# Substitutions in a nanobody modelled against a Peregrinibacteria esterase

Target, an esterase from Candidatus Peregrinibacteria (possibly a single domain of it): MPTVFVFHGVGGHSKENWFPWLKDALGQEGYDVVVPDFPNPNHPVLSEWSDCFRQYDTLIDEHTVFVGHSLGGAFALRLLERMPRPIHACFLVASVCGVMGNQFDPEMKTFTEHPFDWETIRKKVKHISVVHSDNDPYIKLSQAEALAKNLGTTVTLVRGGGHLSASAGYTEFPLLLEQITATA

Starting nanobody (VHH): QVQLQESGGGLEQAGDSLRLSCAASGLISSIKMAGWFRQAPGKEREFVAYIFLSGSITYYTNSVKGRFTISRDNAKNTVYLQMNSLKPEDTAVYYCARTEYYVSGYRPDDYDYWGQGTQVTVSS

The site comprised target strand residues Thr156 to Val158, loop residues Arg159, Ala168 to Tyr170 and Glu172, and a helical patch around Pro174, Leu175 and Glu178. Initially, the binder's CDR2 covered the helix and Glu172, while CDR3 lay along the strand and surrounded Arg159. Numbering is sequential along each chain and follows no antibody scheme.

All structures and outcomes here came from computational prediction, not laboratory measurement.

## Trial 1: alanine in place of Ser104

With alanine in place of Ser104 in CDR3, predicted affinity increased over the starting design. Serine had only grazed target Tyr170, whereas alanine packed against it, suggesting that the aromatic ring suited a nonpolar neighbour. This became the best design so far.

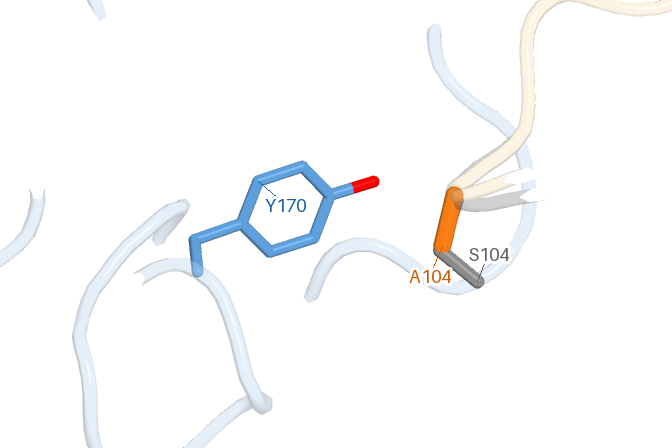
Alanine in place of Ser104 beside target Tyr170, with the old side chain gray, the new one orange and target residues blue. Only one of the repeated predictions is pictured each time, with dashes for its possible hydrogen bonds; the discussion ignores those that don't recur across predictions.

## Trial 2: lysine in place of Tyr102

Lysine in place of Tyr102 in CDR3 sharply decreased predicted affinity and was discarded. Tyrosine had rested on target Thr156, Val158 and Leu175, its backbone hydrogen-bonded to that of Arg159. The variant could not be placed reliably, perhaps because a flexible, charged chain covered this largely nonpolar patch poorly.

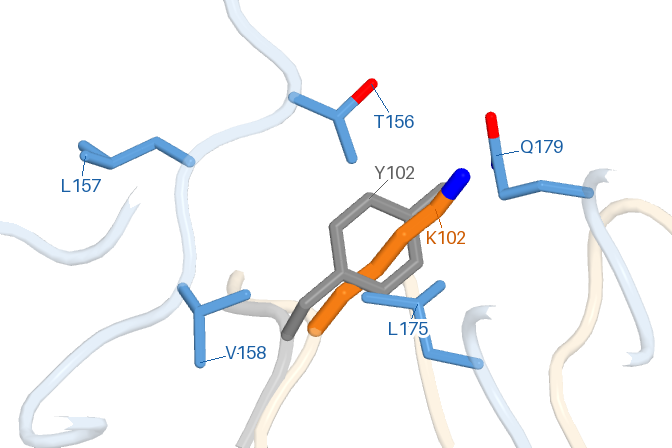
Lysine in place of Tyr102, overlaid on the earlier pose, near target Thr156, Val158 and Leu175.

## Trial 3: aspartate in place of Tyr59

Aspartate in place of Tyr59 in CDR2 caused a large decrease in predicted affinity, so tyrosine stayed. It had hydrogen-bonded to target Glu172 and packed against both Glu172 and Pro174. No dependable binding mode emerged for aspartate, which would remove the ring and bring like charges together.

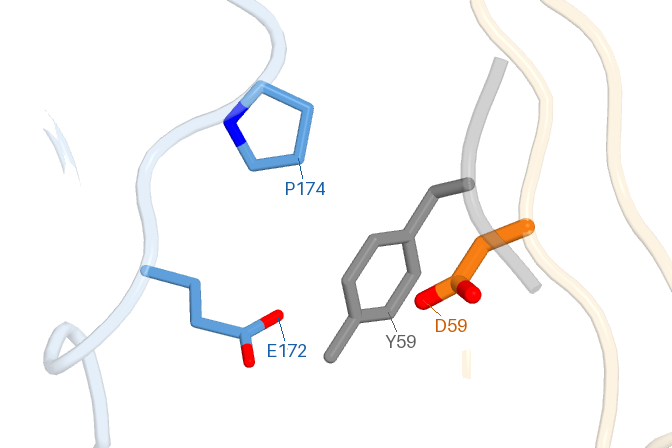
Aspartate in place of Tyr59, with target Glu172 and Pro174.

## Trial 4: aspartate in place of Val103

With aspartate in place of Val103 in CDR3, predicted affinity decreased steeply, and valine was retained. Valine had only brushed target Arg159 and Tyr170, yet the variant's placement became uncertain. Such light contacts hardly explained the loss, though partly burying a charge may have been costly.

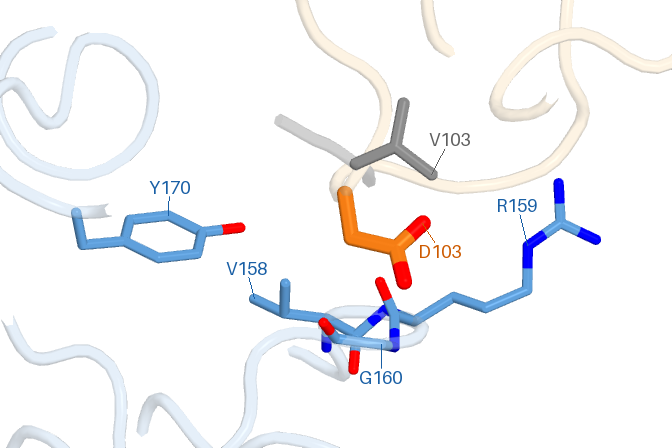
Aspartate in place of Val103, overlaid on the earlier pose, near target Arg159 and Tyr170.

## Trial 5: phenylalanine in place of Ile57

Phenylalanine in place of Ile57 in CDR2 decreased predicted affinity and was dropped. Both residues packed against target Leu177 and Glu178. The ring also reached Pro174, but the backbone hydrogen bond to Glu178 disappeared, possibly because the extra bulk displaced the loop.

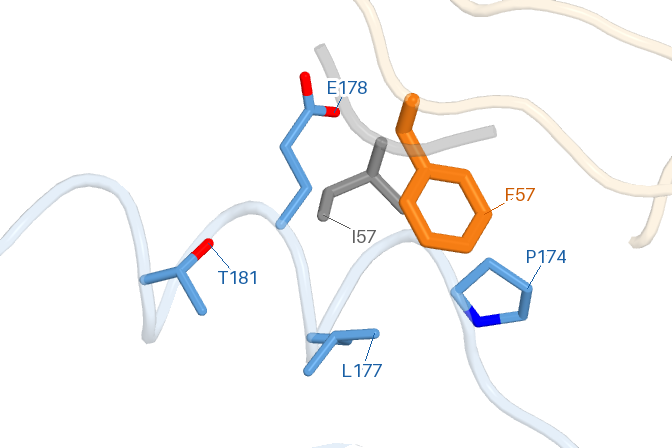
Phenylalanine in place of Ile57, with target Pro174, Leu177 and Glu178.

## Trial 6: isoleucine in place of Tyr50

Isoleucine in place of Tyr50 in CDR2 led to a decrease in predicted affinity and was not kept. Tyrosine had leaned on target Pro174, which the shorter isoleucine apparently could not reach. A new contact between binder Tyr59 and target Trp21 did not compensate.

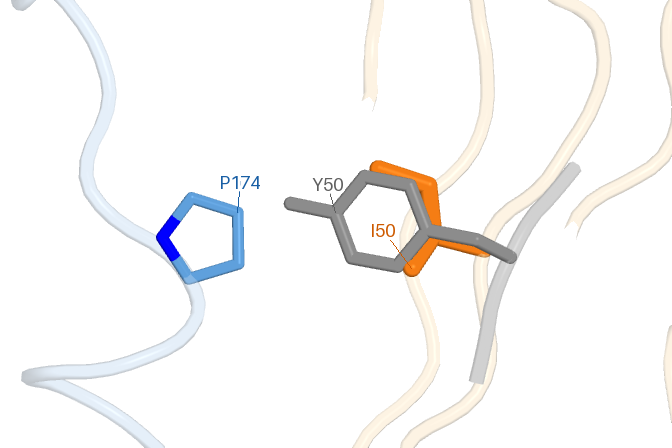
Isoleucine in place of Tyr50, with target Pro174.

## Trial 7: glycine in place of Asp110

With glycine in place of Asp110 in CDR3, predicted affinity decreased, so aspartate remained. The backbone hydrogen bond to target Arg159 survived, leaving the result unexplained by contacts. Greater loop flexibility or the loss of negative charge may have contributed.

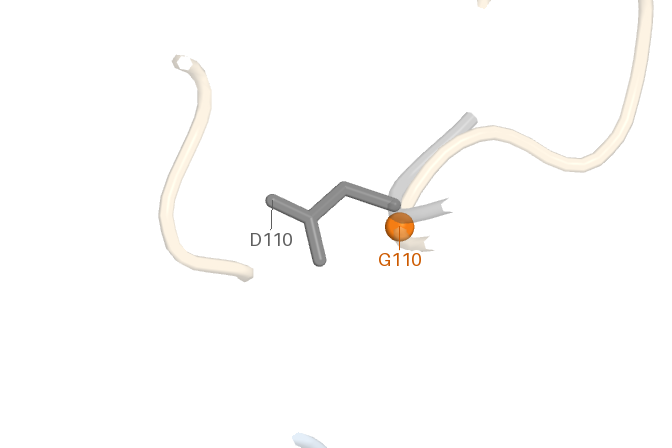
Glycine in place of Asp110, with no target residue close enough to draw.

## Trial 8: aspartate in place of Tyr102

Aspartate in place of Tyr102 greatly decreased predicted affinity and was set aside. Where tyrosine had covered target Thr156, Val158 and Leu175, the variant gave no trustworthy arrangement. Both charge signs had now fared badly here, consistent with a need for broad nonpolar contact.

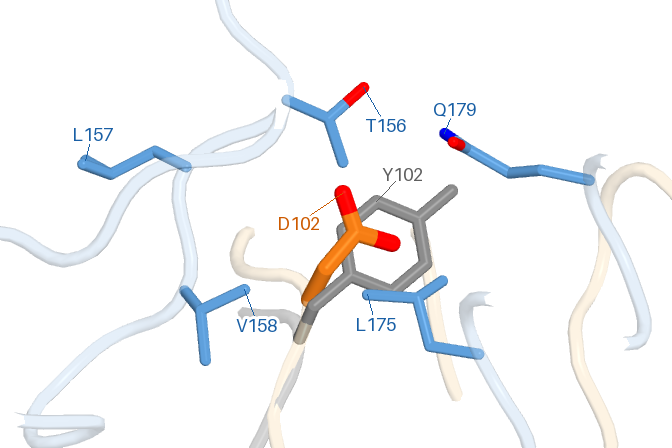
Aspartate in place of Tyr102, with target Thr156, Val158 and Leu175.

## Trial 9: threonine in place of Ile28 and of Ile57

With threonine in place of both Ile28 and Ile57, predicted affinity increased, and both were carried forward. Position 28, in CDR1, made no lasting target contact before or after. Thr57 exchanged packing on target Leu177 for Pro174, kept its packing and backbone bond with Glu178, and added another hydrogen bond to that glutamate. Binder Val103 also settled against target Arg159. A small hydroxyl-bearing residue plausibly suited Glu178, but neither substitution was tested alone.

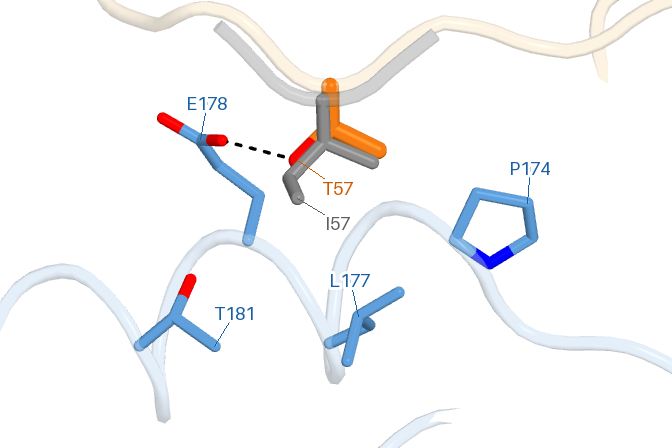
Threonine in place of Ile57, with target Pro174, Leu177 and Glu178.

## Trial 10: glycine in place of Ser56

Glycine in place of Ser56 in CDR2 increased predicted affinity and was adopted. Either residue made only marginal contact with target Glu178. However, binder Gly55 gained a backbone hydrogen bond to it, while Thr57 lost its packing on Pro174. Glycine may have let the turn present its backbone more readily to the glutamate.

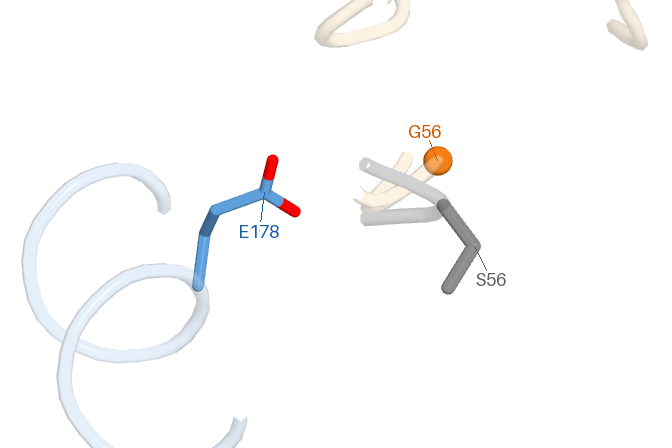
Glycine in place of Ser56, with target Glu178.

## Trial 11: glutamate in place of Pro108

Glutamate in place of Pro108 in CDR3 left predicted affinity essentially unchanged and was not retained. Neither residue touched the target consistently, which probably explained the tolerance. Binder Gly56 gained a backbone hydrogen bond to target Glu178 without evident benefit.

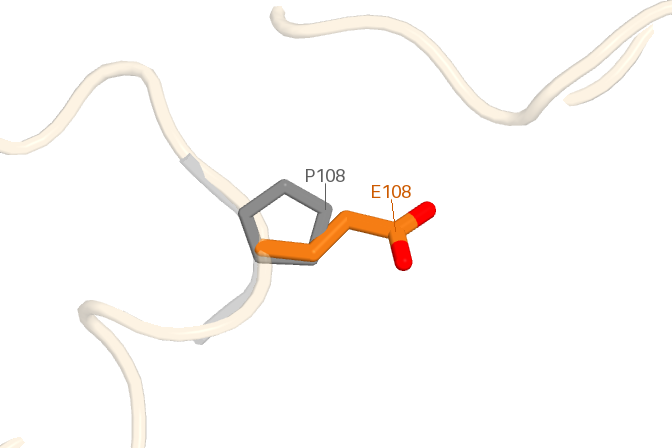
Glutamate in place of Pro108, with no target residue close enough to draw.

## Trial 12: alanine in place of Tyr101

With alanine in place of Tyr101 in CDR3, predicted affinity held steady, and the best design so far kept its tyrosine. Both residues packed against target Arg159, suggesting that the ring added little.

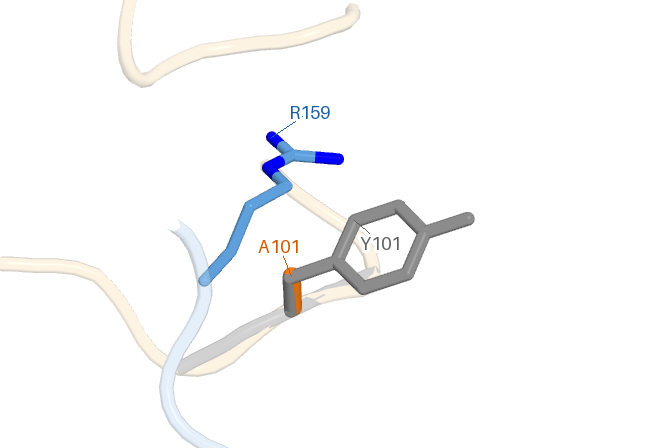
Alanine in place of Tyr101, with target Arg159.

## Trial 13: isoleucine in place of Val103

Isoleucine in place of Val103 made little difference to predicted affinity, so valine stayed. The similar, slightly larger side chain still packed against target Arg159. Binder Asp110 lost its backbone bond to that arginine and Asp112 its salt bridge, suggesting that neither interaction was essential.

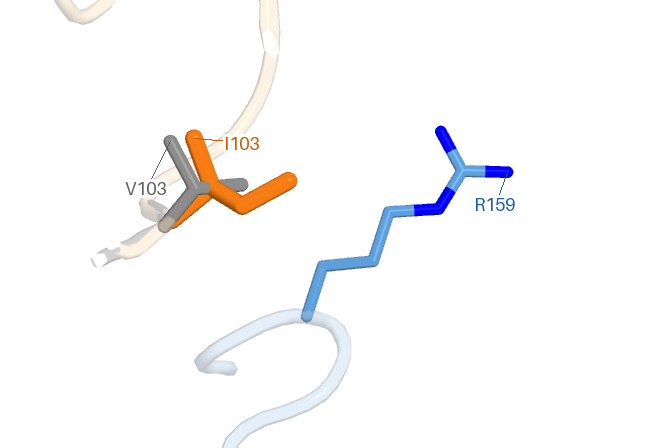
Isoleucine in place of Val103, with target Arg159.

## Trial 14: phenylalanine in place of Tyr59 and asparagine in place of Asp112

Phenylalanine in place of Tyr59, together with asparagine in place of Asp112 in CDR3, gave about the same predicted affinity, and neither was kept. Phe59 still packed against target Glu172 and Pro174 but lacked the hydrogen bond to Glu172. Asn112 lost the salt bridge to target Arg159, and binder Val103 and Asp110 also lost their contacts with it. The ring at 59 seemed more important than its hydroxyl, although the two substitutions could have offset each other.

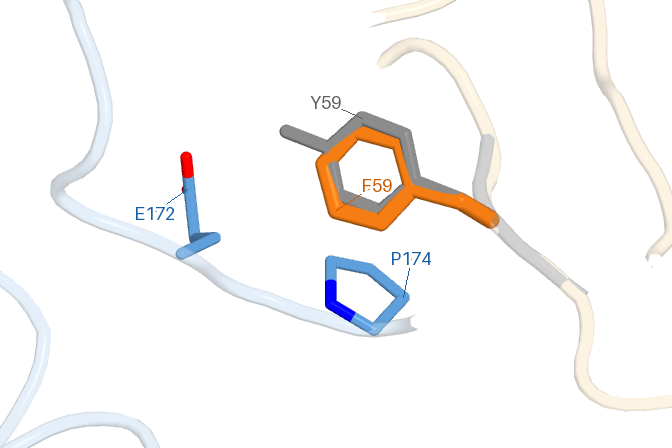
Phenylalanine in place of Tyr59, with target Glu172 and Pro174.

## Trial 15: leucine in place of Tyr102

With leucine in place of Tyr102 came a large decrease in predicted affinity, and tyrosine was retained. Leucine preserved the backbone pairing with target Arg159 and the packing on Leu175, but lost Thr156 and Val158. Hydrophobicity alone appeared insufficient without the ring's reach across the strand.

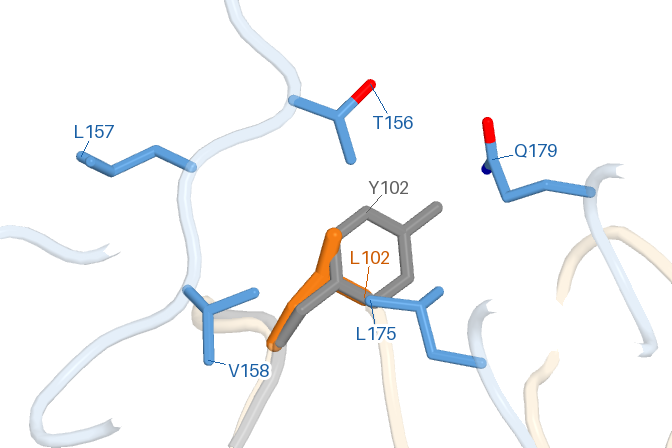
Leucine in place of Tyr102, with target Thr156, Val158 and Leu175.

## Trial 16: leucine in place of Phe52

Leucine in place of Phe52 in CDR2 increased predicted affinity and joined the best design so far. It still packed against target Leu175 and Glu178 but gave up Pro174. Binder Thr57 regained its contact with that proline, and Gly56 formed a backbone hydrogen bond to Glu178. The smaller side chain may have let CDR2 seat better against the helix.

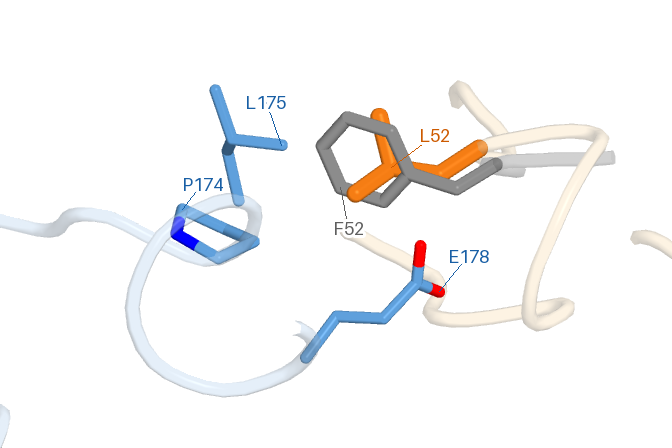
Leucine in place of Phe52, with target Pro174, Leu175 and Glu178.

## Trial 17: aspartate in place of Leu52 and leucine in place of Tyr59

With aspartate in place of Leu52 and leucine in place of Tyr59, predicted affinity decreased sharply, and both were discarded. Leu52 had contacted target Leu175 and Glu178, and Tyr59 had contacted Glu172 and Pro174. The variant had no well-defined placement. Repulsion from Glu178, loss of the ring, or both could have been responsible.

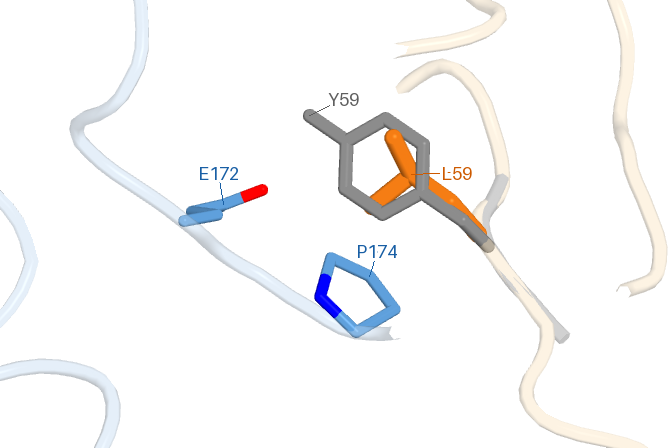
Leucine in place of Tyr59, overlaid on the earlier pose, near target Glu172 and Pro174.

## Trial 18: isoleucine in place of Ala104

Isoleucine in place of Ala104 brought an increase in predicted affinity and was kept. It preserved alanine's packing and backbone hydrogen bond with target Tyr170 and also reached Gly169. The larger nonpolar side chain probably covered this loop more fully.

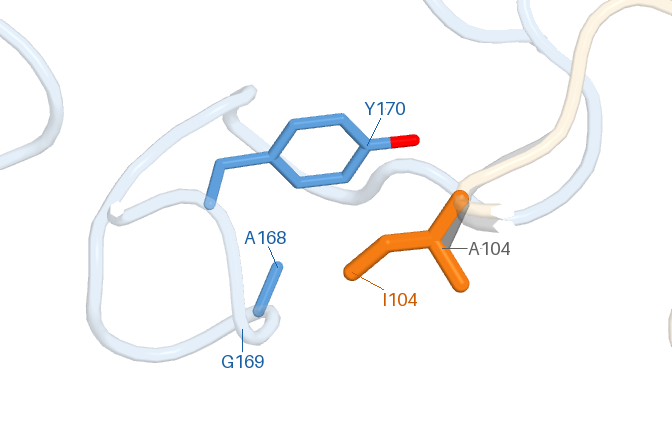
Isoleucine in place of Ala104, with target Ala168, Gly169 and Tyr170.

## Final design

The best design overall came from trial 18: QVQLQESGGGLEQAGDSLRLSCAASGLTSSIKMAGWFRQAPGKEREFVAYILLSGGTTYYTNSVKGRFTISRDNAKNTVYLQMNSLKPEDTAVYYCARTEYYVIGYRPDDYDYWGQGTQVTVSS

It differed from the start by Thr28, Leu52, Gly56, Thr57 and Ile104. Its predicted affinity was much higher, and its interface was modelled with confidence.

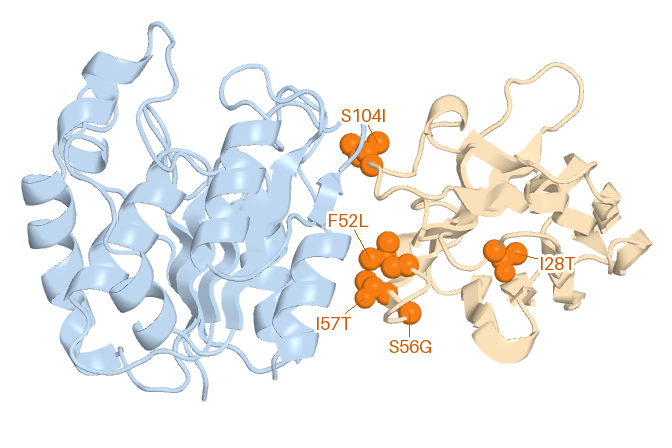
The final complex, with the target pale blue, the binder pale orange and side chains that differ from the start as orange spheres.

## What the target wants from a binder

In CDR3, the predictions favored tyrosine at binder position 102, spanning target Thr156, Val158 and Leu175 and pairing its backbone with Arg159. They also favored a nonpolar residue at 103, isoleucine at 104 against target Gly169 and Tyr170, and aspartate over glycine at 110. Binder Thr99 hydrogen-bonded to Arg159 but was never varied, while the ring at 101 and the salt bridge from 112 appeared dispensable.

In CDR2, they favored tyrosine at 50 and an aromatic ring at 59 near target Pro174, with leucine at 52 against Leu175. Around target Glu178, they favored a compact turn of Gly55, Gly56 and Thr57 offering hydrogen bonds, although Thr57 was only tested alongside Thr28.

The predictions argued against charge or a shorter nonpolar side chain at 102, aspartate at 59 or 103, a bulky ring at 57, and aspartate at 52 combined with leucine at 59.